The target is a small DUF3297 family protein from Rheinheimera, and the sequence used here may be just one domain of it. The binder is an antibody Fv, with VH and VL each numbered sequentially along its own chain.

Target: MNDTTARPELPDRLSVQPRSPFYNAAVFEFDIGIRLNGKERFDVEEYCISEGWVKVPAGKAVDRRGQPLLMTMKGTVEAYYR

Starting design: VH: QVQLTESGPGLVAPSQSLSITCTVSGFGFSGLSSHWVRQPPGKGLEWLVVIKLSDSTHYNSALKSRLSISKDNSKSQVFLKMNSLQTDDTAMYYCARGRTLEYWGQGTTLTVSS VL: DIELTQSPATLSVTPGDSVSLSCRASQSVGSYLHWYQQKSHESPRLLIKYASTLESGIPSRFSGSGSGTDFTLSINSVETEDFGMYFCQQDYRYPWTFGGGTKLEIK

Predicted structure:
């Protein structure tokens, strides 16, 4: 099956964390681009367009499950399929 | 700026297994699928495998029985394992990122020789 | 598997010439055809994505055209840094495949 048809609409909020209620496996079949204030980022772990923030790793710190600890950055968020 | 670095054993005997690692530096791991591509000396490129953000994988069907890909998001690493190596597996092995293979590492050479 | 046939195998040209490289697919790939440059002892570099979209940072003398089964990479006024290998690649259907390459060399 090709990767190129019937891509789901990108949600208002999305997280790469599999335990998050905002994780979406169907979306993650495709490469995602995120811009914050017009600048592309490659380190976004979660975004919310309507609330205007992204979450990114806070340095190298991880939780007890090995997931990065996150910090919130505010701004205009754009999400798109690459 | 995304940077990719492959590391592997260099020289391996036939019938042994390969394990190579791609480490992403500069930026995080999110947003892009990860691929392995190889190139025998003086020859063209052969796509091997992808792992997507969903952990879904697709393998080159000719090699599927011998390949596996995995990743560790906390370490920004992608791993390729290949079993039952033969001399014609001698090649440069590249990790690449993005659906259109936007980012490439410098490659690591594998030589399979008795 | 979708086979990509690149022609010619070798192009010998003088800097300043304009050239076209062909990639033909064994079945339609729509616009899911990408072009890469590989210079001696270097990793491949994406030039053109989705048949005709120039990748950021690539000189405008490069352009791509085509859809379906027939694709062309054009280089207007070849420069000395352009010599090397050129590969096409499809991502329409797994497994993804590359063409055999065209070598662009100095005449």
């Amino acid at each position: 099956m090709n990767d190129t048809t019937a891509r789901p609409e990108l949600p208002d909020r999305l997280s790469v964390q599999p335990r998050s209620p905002f994780y979406n496996a169907a979306v993650f079949e495709f490469d995602i681009g995120i811009r914050l204030n017009g600048k592309e980022r490659f380190d976004v772990e979660e975004y919310c367009i309507s609330e205007g923030w992204v979450k990114v790793p806070a340095g190298k710190a991880v939780d007890r499950r090995g997931q990065p600890l996150l910090m919130t950055m505010k701004g205009t968020v754009e999400a798109y399929y690459r | 700026q995304v940077q990719l670095t492959e590391s592997g054993p260099g020289l391996v005997a036939p019938s042994q297994s390969l394990s190579i690692t791609c480490t992403v530096s500069g930026f995080g791991f999110s947003g892009l699928s990860s691929h392995w591509v190889r190139q025998p000396p003086g020859k063209g490129l052969e796509w091997l495998v992808v792992i997507k953000l969903s952990d879904s994988t697709h393998y080159n069907s000719a090699l599927k029985s011998r390949l596996s890909i995995s990743k560790d998001n906390s370490k920004s690493q992608v791993f390729l394992k290949m079993n039952s190596l033969q001399t014609d597996d001698t090649a440069m092995y590249y990790c690449a990122r993005g659906r259109t293979l936007e980012y490439w590492g410098q490659g690591t050479t594998l030589t399979v020789s008795s | 598997d979708i086979e990509l046939t690149q022609s010619p195998a070798t192009l010998s040209v003088t800097p300043g010439d304009s050239v076209s490289l062909s990639c033909r697919a064994s079945q339609s790939v729509g616009s899911y055809l990408h072009w890469y440059q590989q210079k001696s002892h270097e990793s491949p570099r994406l030039l053109i994505k989705y048949a005709s979209t120039l990748e950021s940072g690539i000189p405008s003398r490069f352009s791509g055209s085509g859809s379906g089964t027939d694709f062309t990479l054009s280089i207007n006024s070849v420069e000395t840094e352009d010599f090397g290998m050129y590969f096409c690649q499809q991502d329409y259907r797994y497994p993804w495949t590359f063409g055999g390459g065209t070598k662009l060399e100095i005449k």

The site takes in the target's F28 and E29 on a helix, D31 and I32 just beyond, the stretch from F42 to E45, and both ends of the chain. VH makes most of the starting contacts, while VL meets the target's N-terminal tail. All structures and binding effects here are computed predictions, not measurements.

The starting design is the initial running best. If we make VH S33T/VL Y94Q, do we lose affinity? VH S33 hydrogen bonds to target D31 through both backbone and side chain, and VL Y94 grazes target M1 and D3.

Prediction: Yes, affinity falls, and no reliable binding arrangement emerges. Threonine keeps the hydroxyl, but its extra methyl may fit poorly beside target D31. The VL replacement could also be responsible.

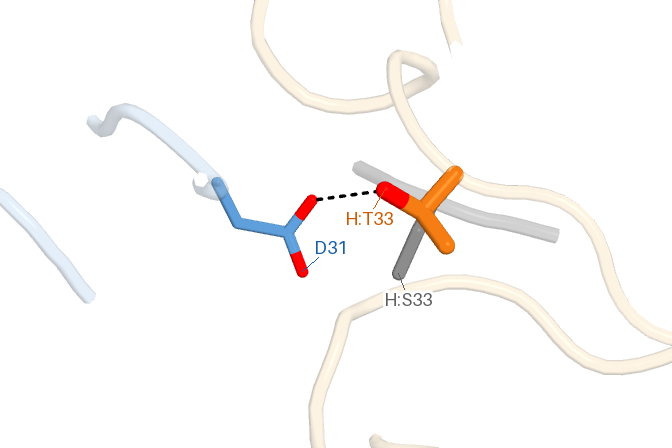
VH S33T beside target D31, with the old side chain gray, the new one orange and target residues blue, as in all the close-ups. In every panel, a dashed line is a polar contact in that particular model; the text follows the consensus of the predictions, so the two can differ.

Should VH L32E/S54G with VL Y94D be considered a gain-of-binding variant? VH L32 rests against target F42 and R82, while VH S54 lies on target F28 and hydrogen bonds to its backbone and to E29. VL Y94 only brushes the tail.

Prediction: No, it loses a great deal of binding, and its placement is uncertain. Two new carboxylates near an already acidic site may be repelled, and glycine gives up the hydroxyl that reaches target E29.

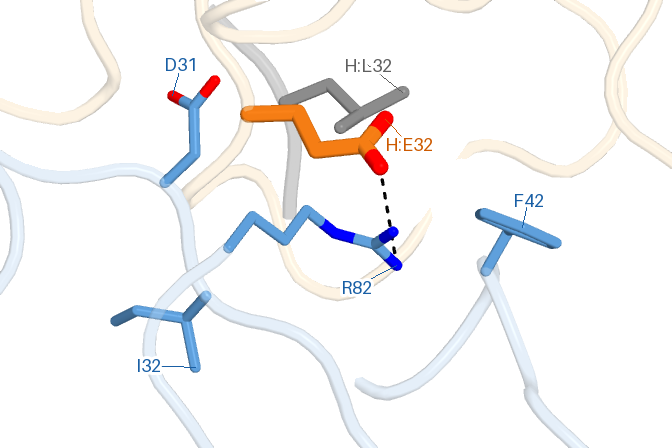
VH L32E with target D31, I32, F42 and R82.

Would VH S33N/S56K/R99Y leave the binder binding the target any differently from the running best? VH S33 bonds to target D31, and VH S56 skims target E29. VH R99 forms a salt bridge with target D3 and a backbone hydrogen bond to D31.

Prediction: Yes, far more weakly, with no trustworthy pose. Changing both partners of target D31 and removing a salt bridge is a plausible cause, though the three effects cannot be separated.

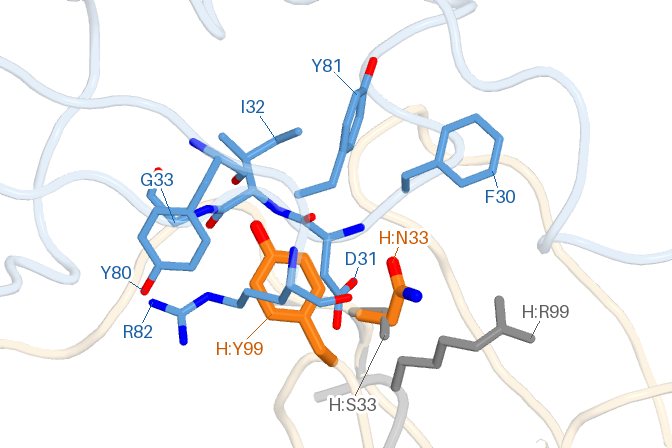
VH R99Y and S33N, laid onto the earlier design's pose, with target F30 to G33 and Y80 to R82.

Could VH S54W/VL Y92N cost the binder some of its grip on the target? VH S54 bonds to target F28 and E29, and VL Y92 leans on target N2.

Prediction: Yes, the grip loosens sharply, and the complex cannot be placed with confidence. Like glycine earlier, tryptophan lacks serine's hydroxyl, and its bulk may be hard to fit against the helix.

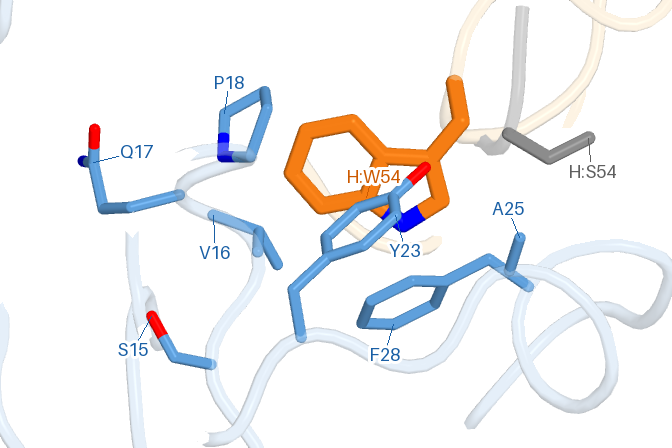
VH S54W, laid onto the earlier design's pose, with target S15 to P18, Y23, A25 and F28.

If we make VH L32I with VL Y32N/Y92S, do we lose affinity? VH L32 contacts target F42 and R82, while VL Y32 and Y92 sit against target T4 and N2, respectively.

Prediction: No, affinity is about the same, and the running best stays. VH I32 keeps target F42 but lets go of R82. VL N32 just reaches target T5, VL S92 hydrogen bonds through its backbone to target T4, and VL Y94 settles onto target N2. The tail seems able to trade one set of contacts for another.

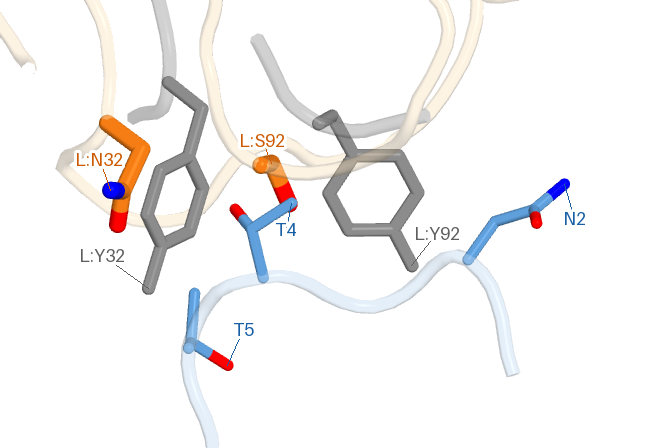
VL Y92S and Y32N with target N2, T4 and T5.

Should VH G28N/VL Y94H be considered a gain-of-binding variant? Both old residues make only glancing contact, VH G28 with target F42 and D43, and VL Y94 with target M1 and D3.

Prediction: No, it loses binding and has no dependable pose. Such light contacts do not explain the loss, although every candidate replacing VL Y94 so far has fared badly.

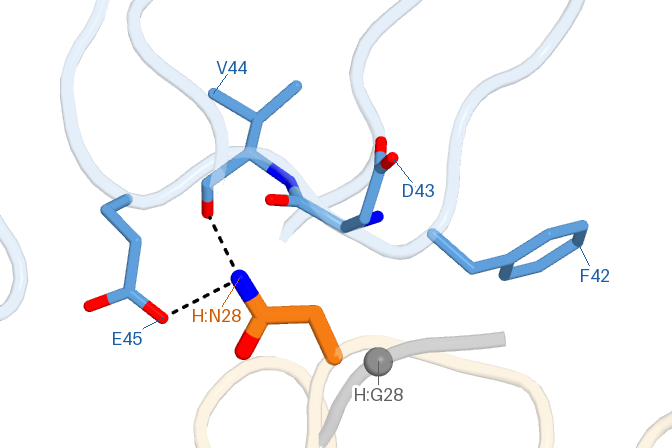
VH G28N with target F42, D43, V44 and E45.

Would VH K52H/VL Y92W leave the binder binding any differently? VH K52 forms salt bridges with target D3 and E29 and bonds to the E29 backbone. VL Y92 rests on target N2.

Prediction: Yes, more weakly, and the pose shifts. VH H52 still touches target E29 but makes neither salt bridge, and the backbone bonds from VH G31 to target I32 and VH S54 to target F28 disappear. New contacts, including a backbone bond from VL W92 to target T4, apparently fail to compensate. Histidine, shorter and mostly uncharged, is probably a poor substitute for lysine here.

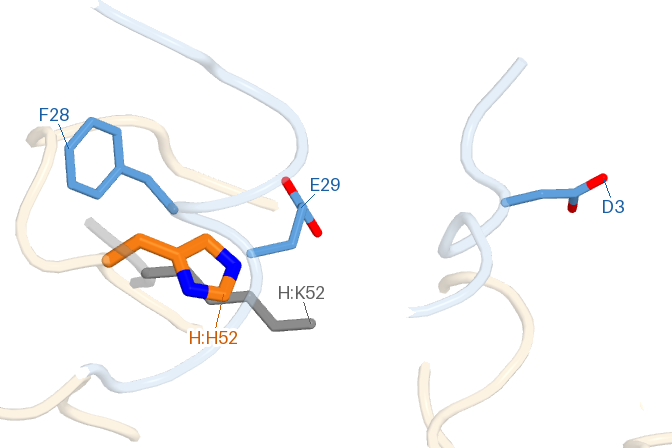
VH K52H with target D3, F28 and E29.

Could VH S33P/VL Y92R cost the binder some of its grip? VH S33 bonds to target D31 through backbone and hydroxyl, and VL Y92 contacts target N2.

Prediction: Yes, the grip loosens, leaving the pose in doubt. Proline has neither a backbone NH nor a hydroxyl to offer target D31, which makes it the likelier culprit.

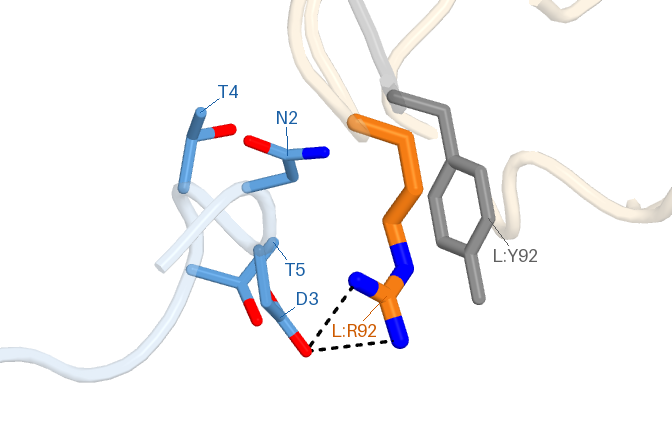
VL Y92R with target N2, D3, T4 and T5.

If we make VH S30F/S54M, do we lose affinity? VH S30 hydrogen bonds to target E45 and the backbones of F42 and V44, while VH S54 engages target F28 and E29.

Prediction: Yes, affinity falls, and no convincing pose is found. Phenylalanine may be too large for its spot, but the loss of the VH S54 hydroxyl could be explanation enough.

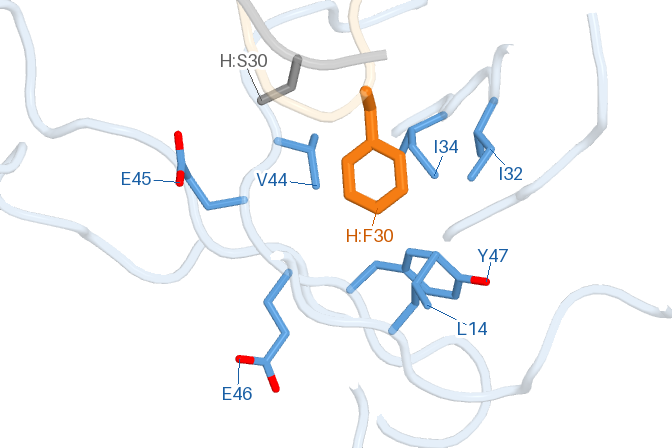
VH S30F with target L14, I32, I34 and V44 to Y47.

Should VH S30Q/S54K be considered a gain-of-binding variant? These serines hydrogen bond to the target's F42 to E45 stretch and its F28 and E29 pair, respectively.

Prediction: No, it loses binding heavily, with no settled pose. Even a positive charge near target E29 does not rescue this pair of replacements, which suggests that VH position 54 needs serine's compact geometry. Glutamine's own effect remains unclear.

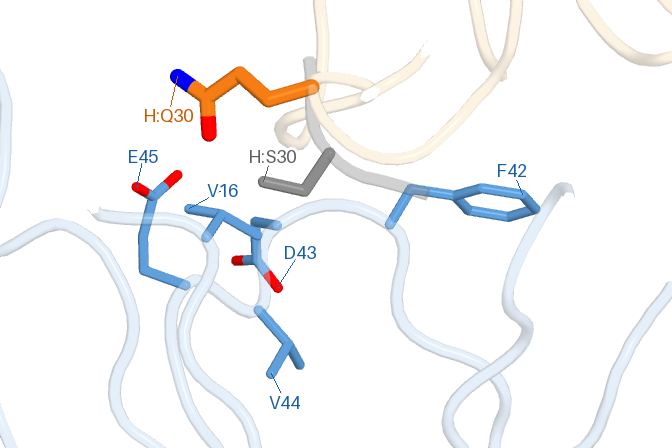
VH S30Q, laid onto the earlier design's pose, with target V16 and F42 to E45.

Would VH S30I/VL D91N leave the binder binding any differently from the running best? VH S30 bonds to target F42, V44 and E45, whereas VL D91 has no consistent target contact.

Prediction: Yes, more strongly, and both replacements enter the new running best. VH I30 trades hydrogen bonds for packing against target V16, V44 and E45, so a branched hydrophobic side chain seems to suit this patch. VH R99 gains packing on target D31, while VH K52 loses its bond to the target E29 backbone. VL N91 makes no steady contact either, but shedding a negative charge near an acidic target may also help.

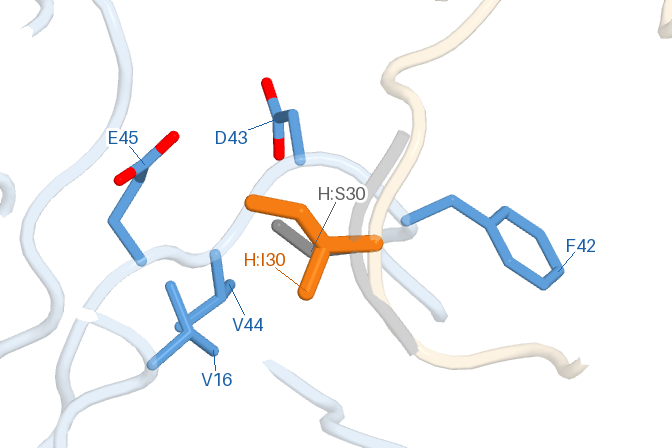
VH S30I with target V16 and F42 to E45.

Could VH I30G/D55G with VL Y92N cost the binder some of its grip? VH I30 nestles against target V16, V44 and E45, VH D55 has no lasting contact, and VL Y92 now lies on target T4.

Prediction: Yes, the grip loosens, so the running best stands. VH G30 makes a backbone bond to target R82, and VH V2 takes over from VH F27 against target F42. VH G55 stays out of contact, and VL N92 grazes target N2. Losing the isoleucine's packing is the likeliest cause.

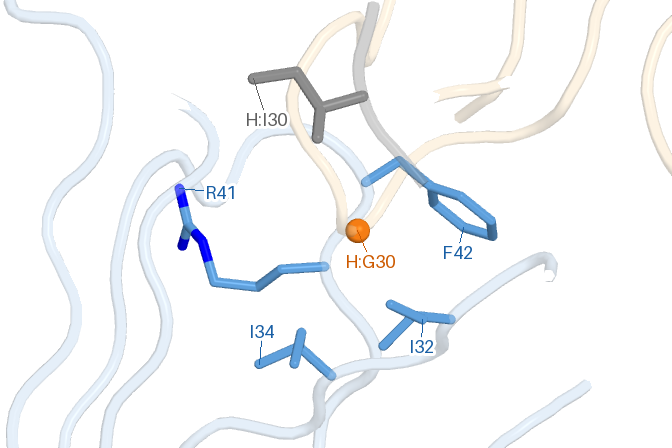
VH I30G, with the old binder laid onto the new pose, beside target I32, I34, R41 and F42.

If we make VH S33G/S56Q, do we lose affinity? VH S33 hydrogen bonds to target D31, and VH S56 lightly touches target E29.

Prediction: Yes, affinity falls steeply, and the pose becomes unreliable. Candidates with threonine, asparagine, proline and now glycine at VH position 33 have all lost ground. None changes that position alone, but together they suggest that serine's small hydroxyl side chain fits target D31 particularly well.

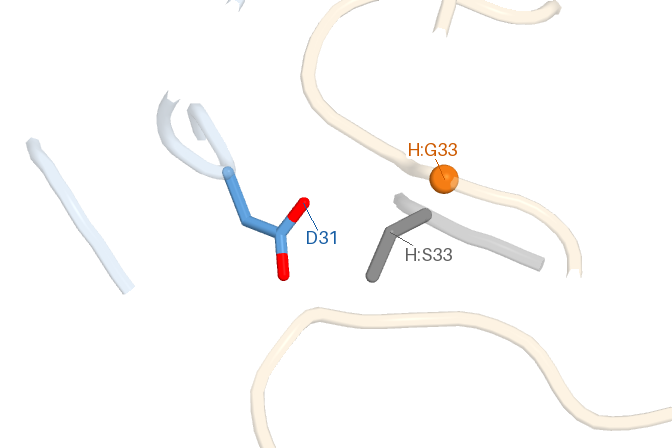
VH S33G beside target D31.

Should VH G28Q/G31T with VL Y92N be considered a gain-of-binding variant? VH G28 brushes target F42 and D43, VH G31 shares a backbone hydrogen bond with target I32, and VL Y92 rests on target T4.

Prediction: Yes, it gains binding, and all three replacements are carried forward. VH T31 bonds backbone to backbone with target I32 and F42, while its side chain packs against I32 and bonds to that residue's backbone. VH I30 extends to target D43 and P57, and VH S54 adds a bond to target F28. VH Q28 and VL N92 touch only lightly, and VL Y32 leaves target T4. Threonine, which favors extended backbones and links two target segments here, is the probable contributor, though it is not tested alone.

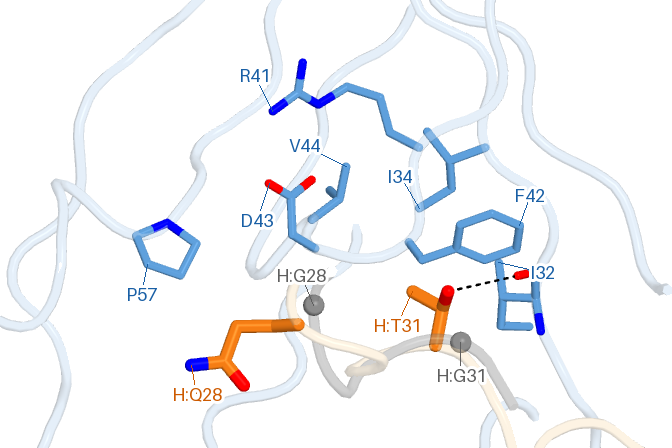
VH G31T and G28Q with target I32, I34, R41 to V44 and P57.

Would VH F29I/Y103F leave the binder binding any differently? Both old aromatic rings lie against target F42.

Prediction: Yes, more strongly, making this the running best. VH F103 keeps its contact with target F42, VH I29 only skims it, and VL Y32 returns to target T4. Dropping a hydroxyl may suit this nonpolar spot, but the contacts do not clearly explain the gain.

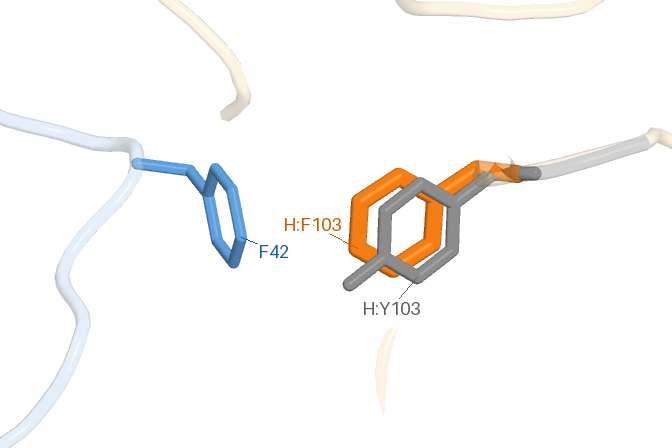
VH Y103F beside target F42.

That candidate is the best overall, carrying VH G28Q/F29I/S30I/G31T/Y103F and VL D91N/Y92N. It is predicted to bind far better than the starting design, with a confidently modelled interface.

Final design: VH: QVQLTESGPGLVAPSQSLSITCTVSGFQIITLSSHWVRQPPGKGLEWLVVIKLSDSTHYNSALKSRLSISKDNSKSQVFLKMNSLQTDDTAMYYCARGRTLEFWGQGTTLTVSS VL: DIELTQSPATLSVTPGDSVSLSCRASQSVGSYLHWYQQKSHESPRLLIKYASTLESGIPSRFSGSGSGTDFTLSINSVETEDFGMYFCQQNNRYPWTFGGGTKLEIK

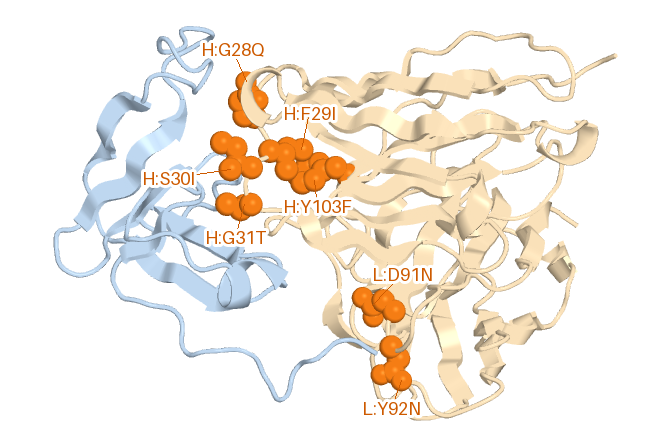
The whole final complex, with the target pale blue, the binder pale orange and side chains that differ from the start as orange spheres.

The predictions favor a binder whose first VH loop carries much of the interface. They favor isoleucine at VH 30 against target V16, V44 and P57, and threonine at VH 31 bonding to the backbones of target I32 and F42. Target F42 takes nonpolar company from VH F27, L32 and F103, and target F28 from VH L53.

On the acidic side, the predictions favor serines at VH 33 and 54 for target D31 and E29, lysine at VH 52 for its salt bridge to E29, and keeping VH R99 against D31. Target R82 pairs with VH E102 in the final model, although the like-charged VL K49 lies close by. The target's tail appears more tolerant of change at VL 32 and 92.

Replacements to avoid, judging from candidates that always combine several, are those that remove either serine, take the charge from VH 52, put an acid at VH 32, shrink VH 30 to glycine or disturb VL Y94.